Designing an antibody Fv against a DUF4314 domain-containing protein

The chemical problem at this site was to cover a surface on which hydrophobic and charged groups lay side by side. The target, a DUF4314 domain-containing protein from Bacillales, presented strands and loops with phenylalanine, isoleucine and leucine close to arginine, histidine and several aspartates. Burying hydrocarbon is generally favorable, but stripping water from a neighboring charge is costly unless a partner is supplied.

Target sequence: MRVAKRISDEFKRKIEERKETFKSGARIVVVETIDDPTPLPKGLEGTVRFVDDIGSIHPIWDNGSTLAALLEDKIKLI

Starting antibody Fv: VH: QVQLVQSGAEVKKPGASVKVSCKASGYTFTDYSMNWVRQAPGQGLEWMGLIDLLLSFINYAQKLQGRVTMTTDTSTSTAYMELRSLRSDDTAVYYCARSEGFLSFDYWGQGTLVTVSS VL: DIQMTQSPSSLSASVGDRVTITCKASQNIYYDLGWYQQKPGKAPKRLIYSAFILESGVPSRFSGSGSGTEFTLTISNLQPEDFATYYCQQYLKLPYTFGQGTKLEIK

Predicted structure:
């Protein structure tokens, strides 16, 4: 289950860290399948477009999806 | 200060084409997506598509696929939306709207009325 | 595609009132929802993004809440300039979709 939480001091720090890590144009991969009516499977690669103020990554995935990845979703740089 | 200034109103006949321009200023044009949204008289907002220059990505609403083309001229910081094979139900105010990547729209142009009548 | 449904379609209220507008999504959109205000003859203006974050320069009497499939925009201490049409919009994934709008009229 993916959950975006209200911004606390702890989450503010995590959000800023994510913004520093995942720059526009960075290549990323799904570490654990992202649950959604059109799920993103583990191993799917994509390109970061923007990280928003609640820490969600808004990318273009290589399968054409633009599904956002929440702060709690398991994503890493490649 | 961010500004989006659109071209003037147009009157067209069914079957014609229209090309609306949107000149951007006050920001780095290539860092943002440009969206196009239309609003028929007395109706709600309908997203038409976007063009994102940073990732060279274009996406059109499926309803308009084959009739719409979105382009830019980076030397003049201008976005264009061309709608072909116009019908009377294409009568609407057409807006350009900026977004940070694939987020919601922070700045909008003033709108361009396109009237399609016989 | 994600369908966005607003309620009510219109409402009448007086200056000083508190009003609430609801937006429902056909599937979970988490917090990826924006609210816009549109006055007659004008372009929409973003009020809120990420469901609850107030846009800079927007009065604090506007607030957003909700997550998942149900969201609310609340306007407290209603002012004359708040009489407008309000739209919600999801941006979880393309294609972007808007609610049909809620017209807020002076009583």
């Amino acid at each position: 289950m993916r959950v975006a939480k209200r911004i606390s001091d702890e989450f503010k720090r995590k959000i800023e860290e994510r913004k520093e890590t995942f720059k526009s144009g960075a290549r990323i991969v799904v570490v654990e399948t992202i649950d959604d009516p059109t799920p993103l499977p583990k191993g799917l690669e994509g390109t970061v477009r923007f990280v928003d103020d609640i820490g969600s990554i808004h990318p273009i995935w290589d399968n054409g999806s633009t599904l956002a990845a929440l702060l709690e979703d398991k994503i890493k740089l490649i | 200060q961010v500004q989006l200034v659109q071209s003037g109103a147009e009157v067209k006949k069914p079957g014609a084409s229209v090309k609306v321009s949107c000149k951007a200023s006050g920001y780095t044009f290539t860092d943002y997506s440009m969206n196009w949204v239309r609003q028929a008289p007395g109706q709600g907002l309908e997203w038409m598509g976007l063009i994102d220059l940073l990732l060279s990505f274009i996406n059109y609403a499926q309803k308009l696929q084959g009739r719409v083309t979105m382009t830019t001229d980076t030397s003049t910081s201008t976005a264009y939306m061309e709608l072909r094979s116009l019908r009377s139900d294409d009568t609407a105010v057409y807006y350009c709207a900026r977004s940070e990547g694939f987020l919601s729209f922070d700045y909008w142009g003033q709108g361009t009325l396109v009237t399609v009548s016989s | 595609d994600i369908q966005m449904t607003q309620s009510p379609s219109s409402l009448s209220a007086s200056v000083g009132d508190r009003v609430t507008i609801t937006c429902k999504a056909s599937q979970n959109i988490y917090y990826d929802l924006g609210w816009y205000q549109q006055k007659p003859g004008k372009a929409p203006k973003r009020l809120i993004y990420s469901a609850f974050i107030l846009e800079s320069g927007v009065p604090s009497r506007f607030s957003g809440s909700g997550s998942g499939t149900e969201f609310t925009l609340t306007i407290s201490n209603l002012q004359p300039e708040d009489f407008a049409t309000y739209y919600c919009q999801q941006y979880l994934k393309l294609p972007y979709t808007f609610g049909q709008g809620t017209k807020l009229e002076i009583k």

Residues are numbered sequentially along each chain, not by an antibody convention. All structures and effects on binding described here were computed predictions, not laboratory measurements. Each mutant was compared with its parent, the best design up to that point.

1. With light-chain Ile53 changed to Lys, the design was predicted to perform about on a par with the parent. This CDR-L2 isoleucine had only grazed target Ile7, Asp53 and Ile54, and lysine found no lasting partner. The antibody shifted: among other changes, heavy-chain Phe102 left target His58 and Pro59 for Thr66, and light-chain Tyr30 reached target Leu67. Gains and losses may have balanced, and the parent was kept.

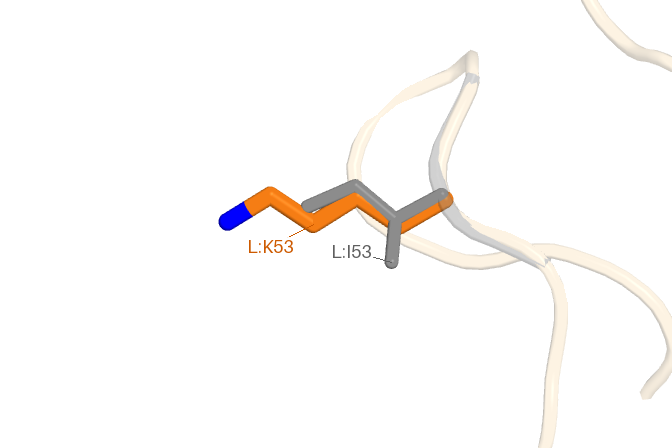
Light-chain Ile53 to Lys is shown with the old binder laid onto the new pose, the old side chain gray and the new orange; target residues, blue in other close-ups, are too distant to appear. In every panel, a dashed line is a polar contact in that particular model; a bond that most other predictions lack is treated as absent in the text.

2. Changing heavy-chain Glu100 to Arg made predicted binding far worse. The CDR-H3 glutamate had rested against target Phe50, and the mutant could not be placed reliably on the target. A longer, positive side chain may have been unwelcome near target Arg49, although no new contacts were available to support that inference. Glu100 stayed.

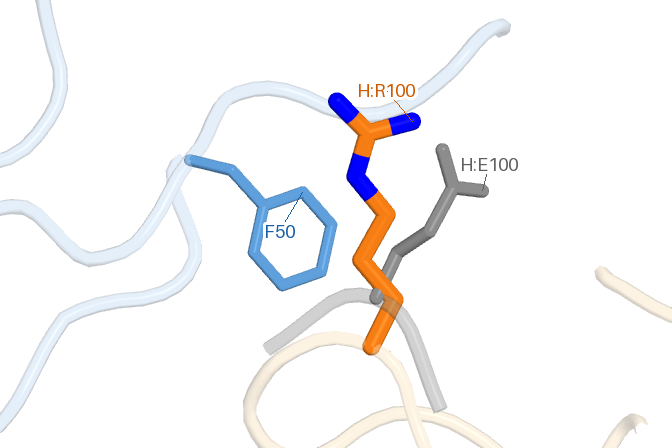
Heavy-chain Glu100 to Arg is shown with target Phe50.

3. The heavy-chain Leu55 to Glu mutant was expected to bind far less strongly. From CDR-H2, leucine had lain against target Thr47, Arg49 and Ile60; with glutamate, no dependable binding arrangement emerged. An acid near arginine might look attractive, but this position probably served to cover the nonpolar parts of those residues, where a carboxylate would be costly to bury. Leucine was retained.

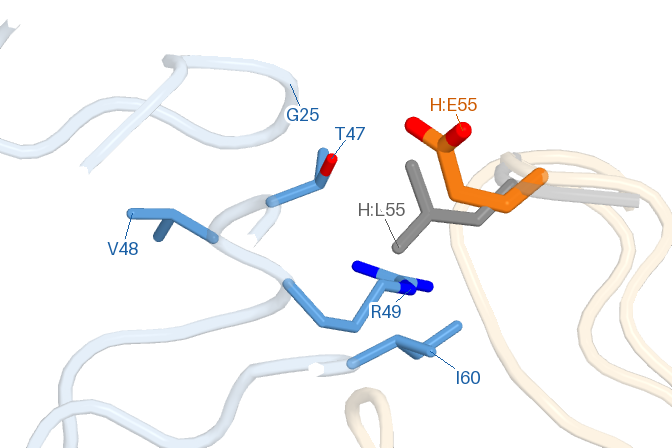
Heavy-chain Leu55 to Glu is laid onto the parent's pose beside target Gly25, Thr47, Val48, Arg49 and Ile60.

4. According to the prediction, the light-chain Lys93 to Gln mutant bound better than the parent. In CDR-L3, lysine had formed a salt bridge with target Asp36, hydrogen-bonded to Thr38 and touched Leu67. Glutamine kept only the Leu67 contact, while light-chain Tyr30 gained a hydrogen bond to target Asp36. Salt bridges often barely repay the cost of displacing water, which might apply here, but the contacts alone did not explain the gain. This mutant became the parent.

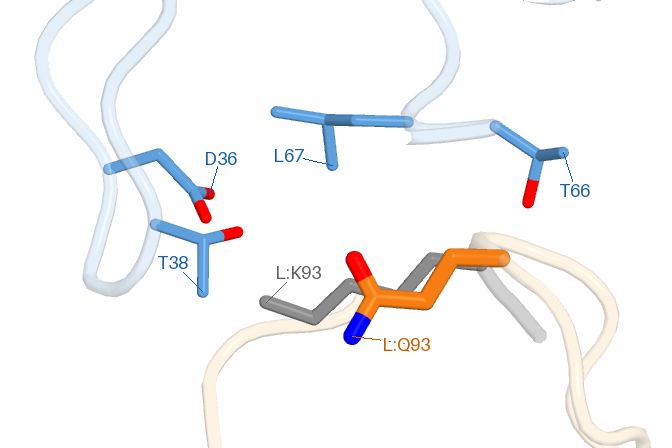
Light-chain Lys93 to Gln is shown with target Asp36, Thr38, Thr66 and Leu67.

5. Once heavy-chain Gly101 was changed to Ser, the antibody ended up a far weaker predicted binder. This CDR-H3 glycine had only brushed target Arg49 and Phe50, yet the mutant had no trustworthy placement. Glycine fits tight spaces and allows backbone angles that other residues resist, and either property could have mattered. The substitution was dropped.

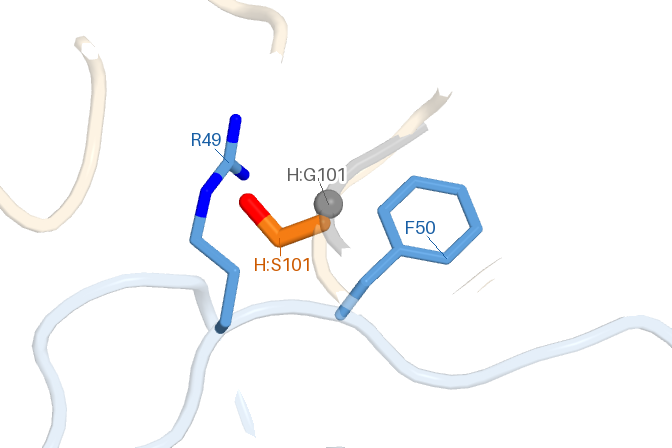
Heavy-chain Gly101 to Ser is laid onto the parent's pose beside target Arg49 and Phe50.

6. Against the target, the light-chain Asp32 to His form was predicted to perform far better than the parent. The CDR-L1 aspartate had sat close to another negative charge, target Asp52. Histidine instead hydrogen-bonded to target Ser56 and fitted against Ser56 and Ala68. Relief of repulsion, together with these contacts, probably outweighed the loss of the light-chain Tyr30 bond to target Asp36 and the light-chain Ser50 contact with target Ile54. His32 was carried forward alongside Gln93.

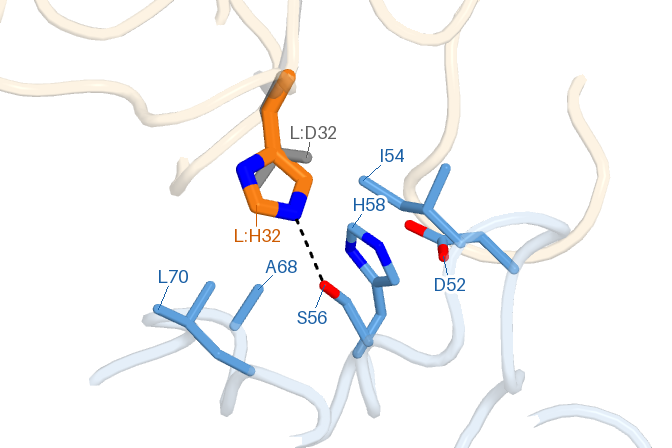
Light-chain Asp32 to His is shown with target Asp52, Ile54, Ser56, His58, Ala68 and Leu70.

7. Changing heavy-chain Phe102 to Leu made little difference to computed binding. The CDR-H3 ring had spanned target Arg49, His58, Pro59 and Ile60. Leucine held on to Arg49 and His58 and exchanged the others for Thr66, suggesting that a smaller hydrophobic group could do similar work. The parent was kept.

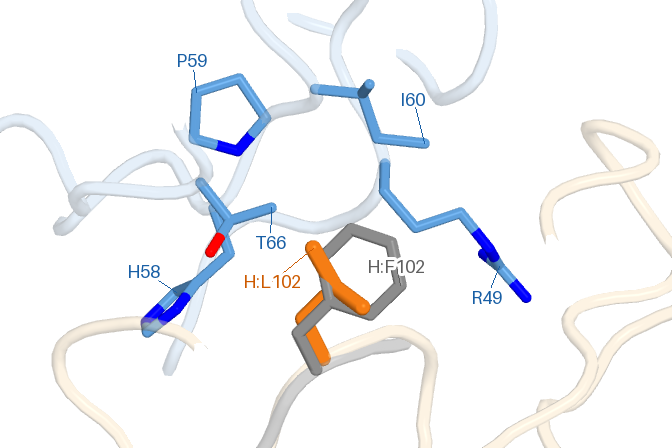
Heavy-chain Phe102 to Leu is shown with target Arg49, His58, Pro59, Ile60 and Thr66.

8. The light-chain Leu94 to Phe mutant was expected to bind less strongly. Both residues, in CDR-L3, touched target Thr66 and made a backbone hydrogen bond to it, and light-chain Tyr30 even regained its bond to target Asp36. The contacts therefore left the decline unexplained, though the larger, rigid ring may have fitted less comfortably. Leu94 stayed.

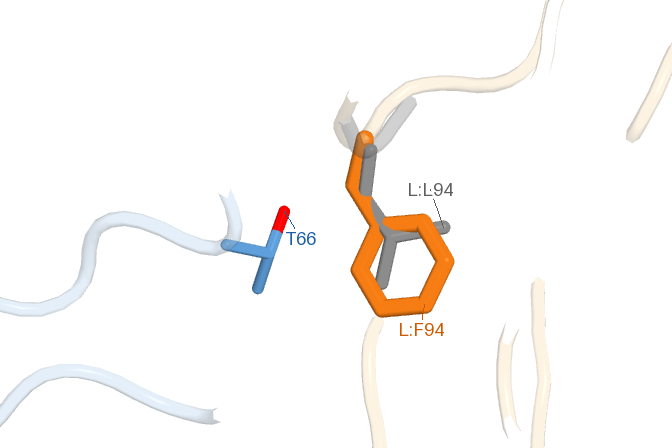
Light-chain Leu94 to Phe is shown with target Thr66.

9. According to the prediction, the light-chain Phe52 to Leu mutant bound much as the parent did. The CDR-L2 phenylalanine had leaned on target Arg6, Ile7 and Ile54, whereas leucine made no persistent contact. Light-chain Tyr49 also lost its hydrogen bond to target Asp53. These interactions apparently contributed little, but with no gain the parent was retained.

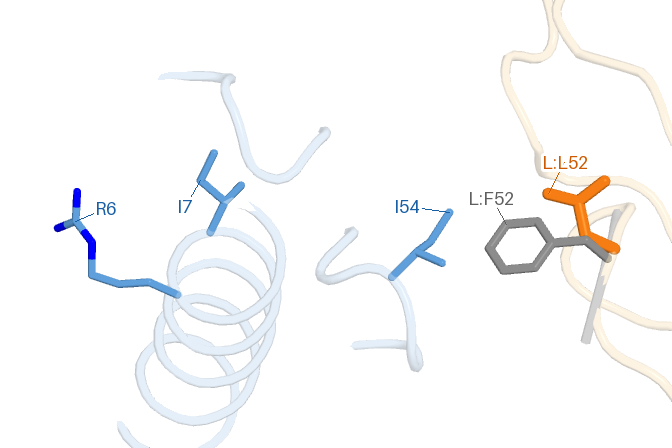
Light-chain Phe52 to Leu is shown with target Arg6, Ile7 and Ile54.

10. With light-chain Phe52 changed to Tyr, the modelled antibody ended up binding about like the parent. Tyrosine preserved the contact with target Ile54 but lost Arg6 and Ile7. As with leucine, contact with the target's N-terminal segment seemed dispensable at this position. Phe52 remained.

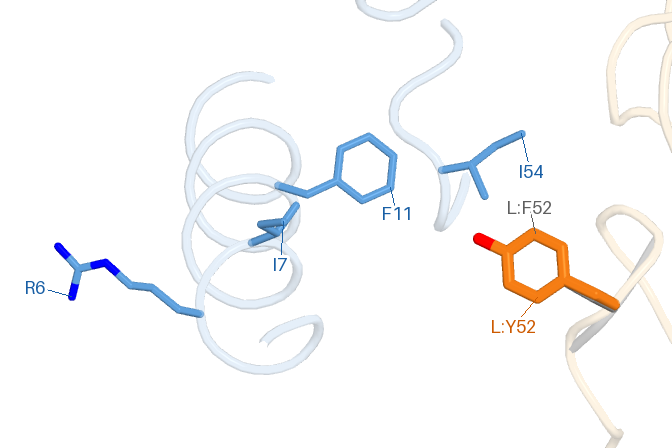
Light-chain Phe52 to Tyr is shown with target Arg6, Ile7, Phe11 and Ile54.

11. The heavy-chain Phe57 to Ile form was predicted to perform roughly on a par with the parent. Either side chain reached target Ile60 from CDR-H2, so an aromatic ring appeared unnecessary. Heavy-chain Leu55 and Phe102 lost their own contacts with Ile60, perhaps offset by Phe102 meeting target Thr66. The substitution was not adopted.

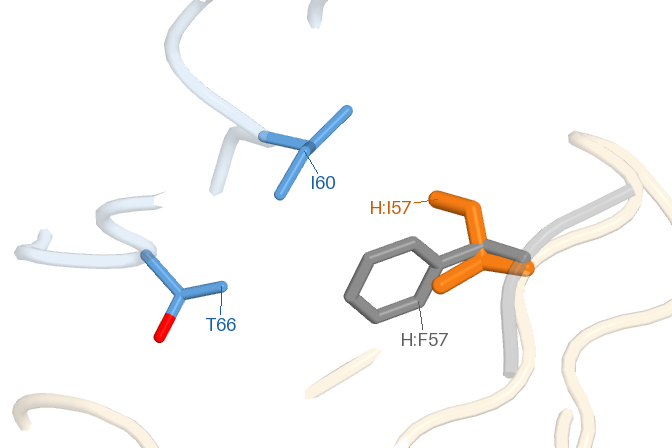
Heavy-chain Phe57 to Ile is shown with target Ile60 and Thr66.

12. Changing heavy-chain Gly101 to Thr made computed binding far worse. Threonine settled against target Phe50, which glycine had hardly reached, but heavy-chain Glu100 lost its contact with that ring. Target Arg49 also lost its backbone hydrogen bond with heavy-chain Asp31 and its contact with heavy-chain Leu54. Together with the serine result, this suggested that even a small side chain disturbed the surrounding fit. Glycine was kept.

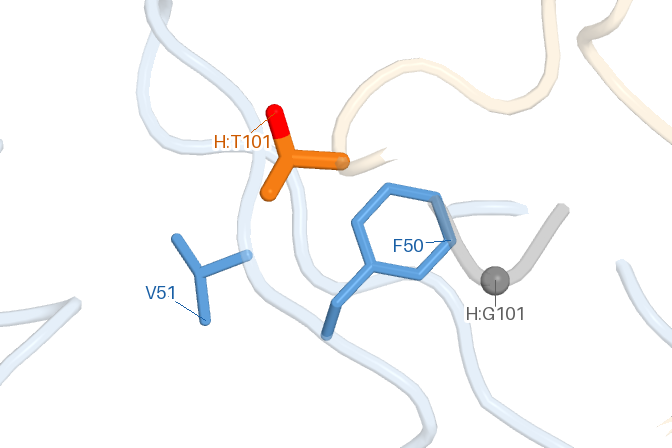
Heavy-chain Gly101 to Thr is shown with target Phe50 and Val51, the old binder laid onto the new pose.

13. The light-chain Tyr31 to Trp mutant was expected to bind about as strongly as the parent. Both rings lay against target Ile54 from CDR-L1. The larger indole found no additional partner, which probably explained why its extra surface brought no benefit. Tyr31 stayed.

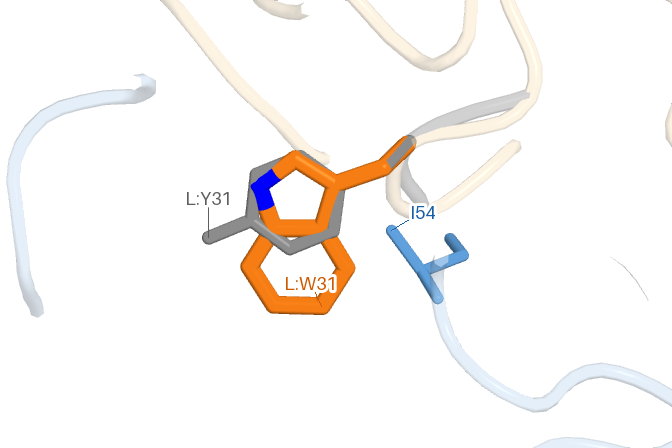
Light-chain Tyr31 to Trp is shown with target Ile54.

14. According to the prediction, the light-chain Gln93 to Phe mutant bound worse than the parent. Phenylalanine touched target Leu67 as glutamine had, while light-chain Tyr30 recovered its bond to target Asp36 and light-chain Ser50 its contact with target Ile54. These gains did not account for the outcome. Since glutamine outperformed both lysine and phenylalanine, a neutral polar group may have best suited a spot between a leucine and polar target residues. Gln93 was retained.

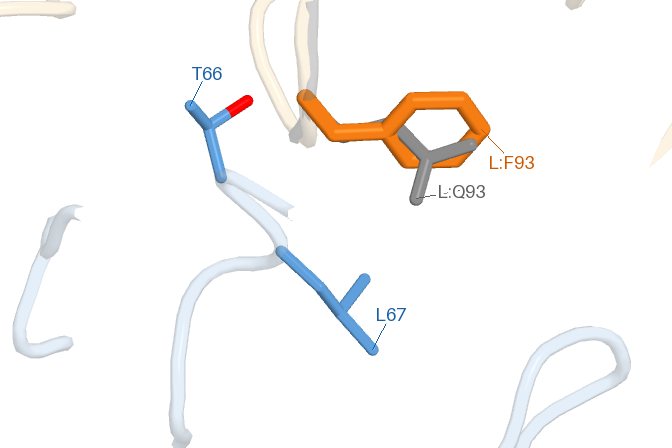
Light-chain Gln93 to Phe is shown with target Thr66 and Leu67.

15. After heavy-chain Asp31 was changed to Tyr, predicted binding ended up much like the parent's. The backbone hydrogen bond from this CDR-H1 position to target Arg49 survived. An interaction made through the main chain can tolerate very different side chains, as it apparently did here. The parent was kept.

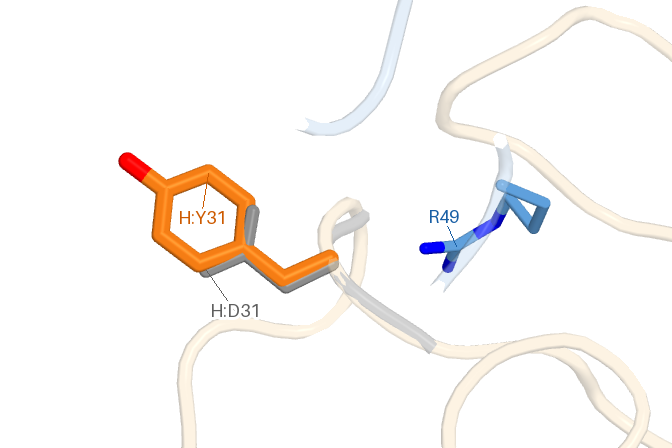
Heavy-chain Asp31 to Tyr is shown with target Arg49.

16. Against the target, the light-chain His32 to Leu form was predicted to perform worse than the parent. Leucine touched target His58 but gave up the hydrogen bond to Ser56 and the packing against Ser56 and Ala68, while light-chain Ser50 regained target Ile54. Because leucine also lacked a negative charge, histidine's advantage probably went beyond relieving repulsion to include its own polar fit. His32 stayed.

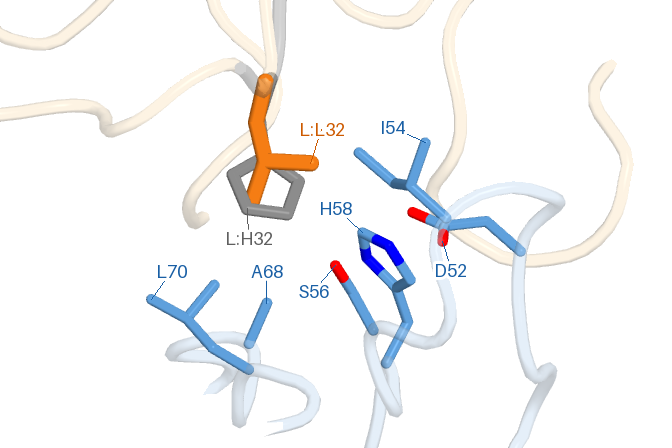
Light-chain His32 to Leu is shown with target Asp52, Ile54, Ser56, His58, Ala68 and Leu70.

The best design overall combined light-chain Lys93 to Gln with light-chain Asp32 to His and left the heavy chain unchanged. It was predicted to bind far better than the starting antibody, with a confidently modelled interface.

Final sequence: VH: QVQLVQSGAEVKKPGASVKVSCKASGYTFTDYSMNWVRQAPGQGLEWMGLIDLLLSFINYAQKLQGRVTMTTDTSTSTAYMELRSLRSDDTAVYYCARSEGFLSFDYWGQGTLVTVSS VL: DIQMTQSPSSLSASVGDRVTITCKASQNIYYHLGWYQQKPGKAPKRLIYSAFILESGVPSRFSGSGSGTEFTLTISNLQPEDFATYYCQQYLQLPYTFGQGTKLEIK

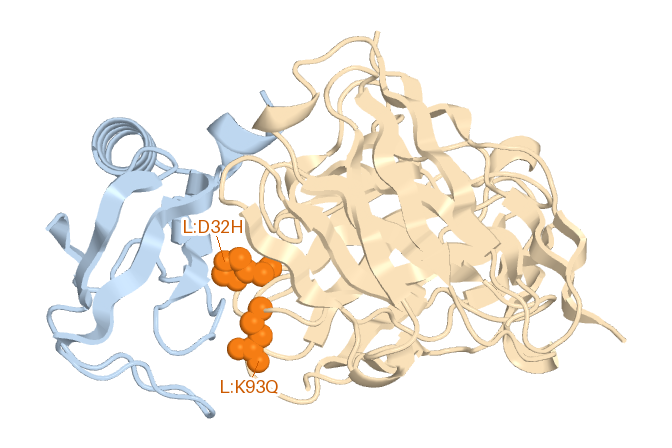
The whole final complex is shown with the target pale blue, the binder pale orange, and light-chain His32 and Gln93 as orange spheres.

On the target strands bearing Arg49, Phe50, His58 and Ile60, the predictions favored preserving hydrophobic Leu55, acidic Glu100 and side-chain-free Gly101 in the heavy chain. Heavy-chain positions 57 and 102 accepted either aromatic or aliphatic hydrophobes. The salt bridge from heavy-chain Asp52 to target Arg49 and the packing of heavy-chain Leu103 also belonged to this interface, but were not tested.

In the light chain, the predictions favored a hydrogen-bonding histidine at position 32, facing target Ser56 near Asp52, along with neutral, polar glutamine at 93 and leucine at 94 beside target Leu67 and Thr66. Light-chain positions 31, 52 and 53 and heavy-chain position 31 tolerated the substitutions tried without improving. The choices to avoid, by these predictions, were an acid or a purely hydrophobic residue at light-chain 32, lysine at light-chain 93, phenylalanine at light-chain 93 or 94, an acid at heavy-chain 55, arginine at heavy-chain 100 and added bulk at heavy-chain 101.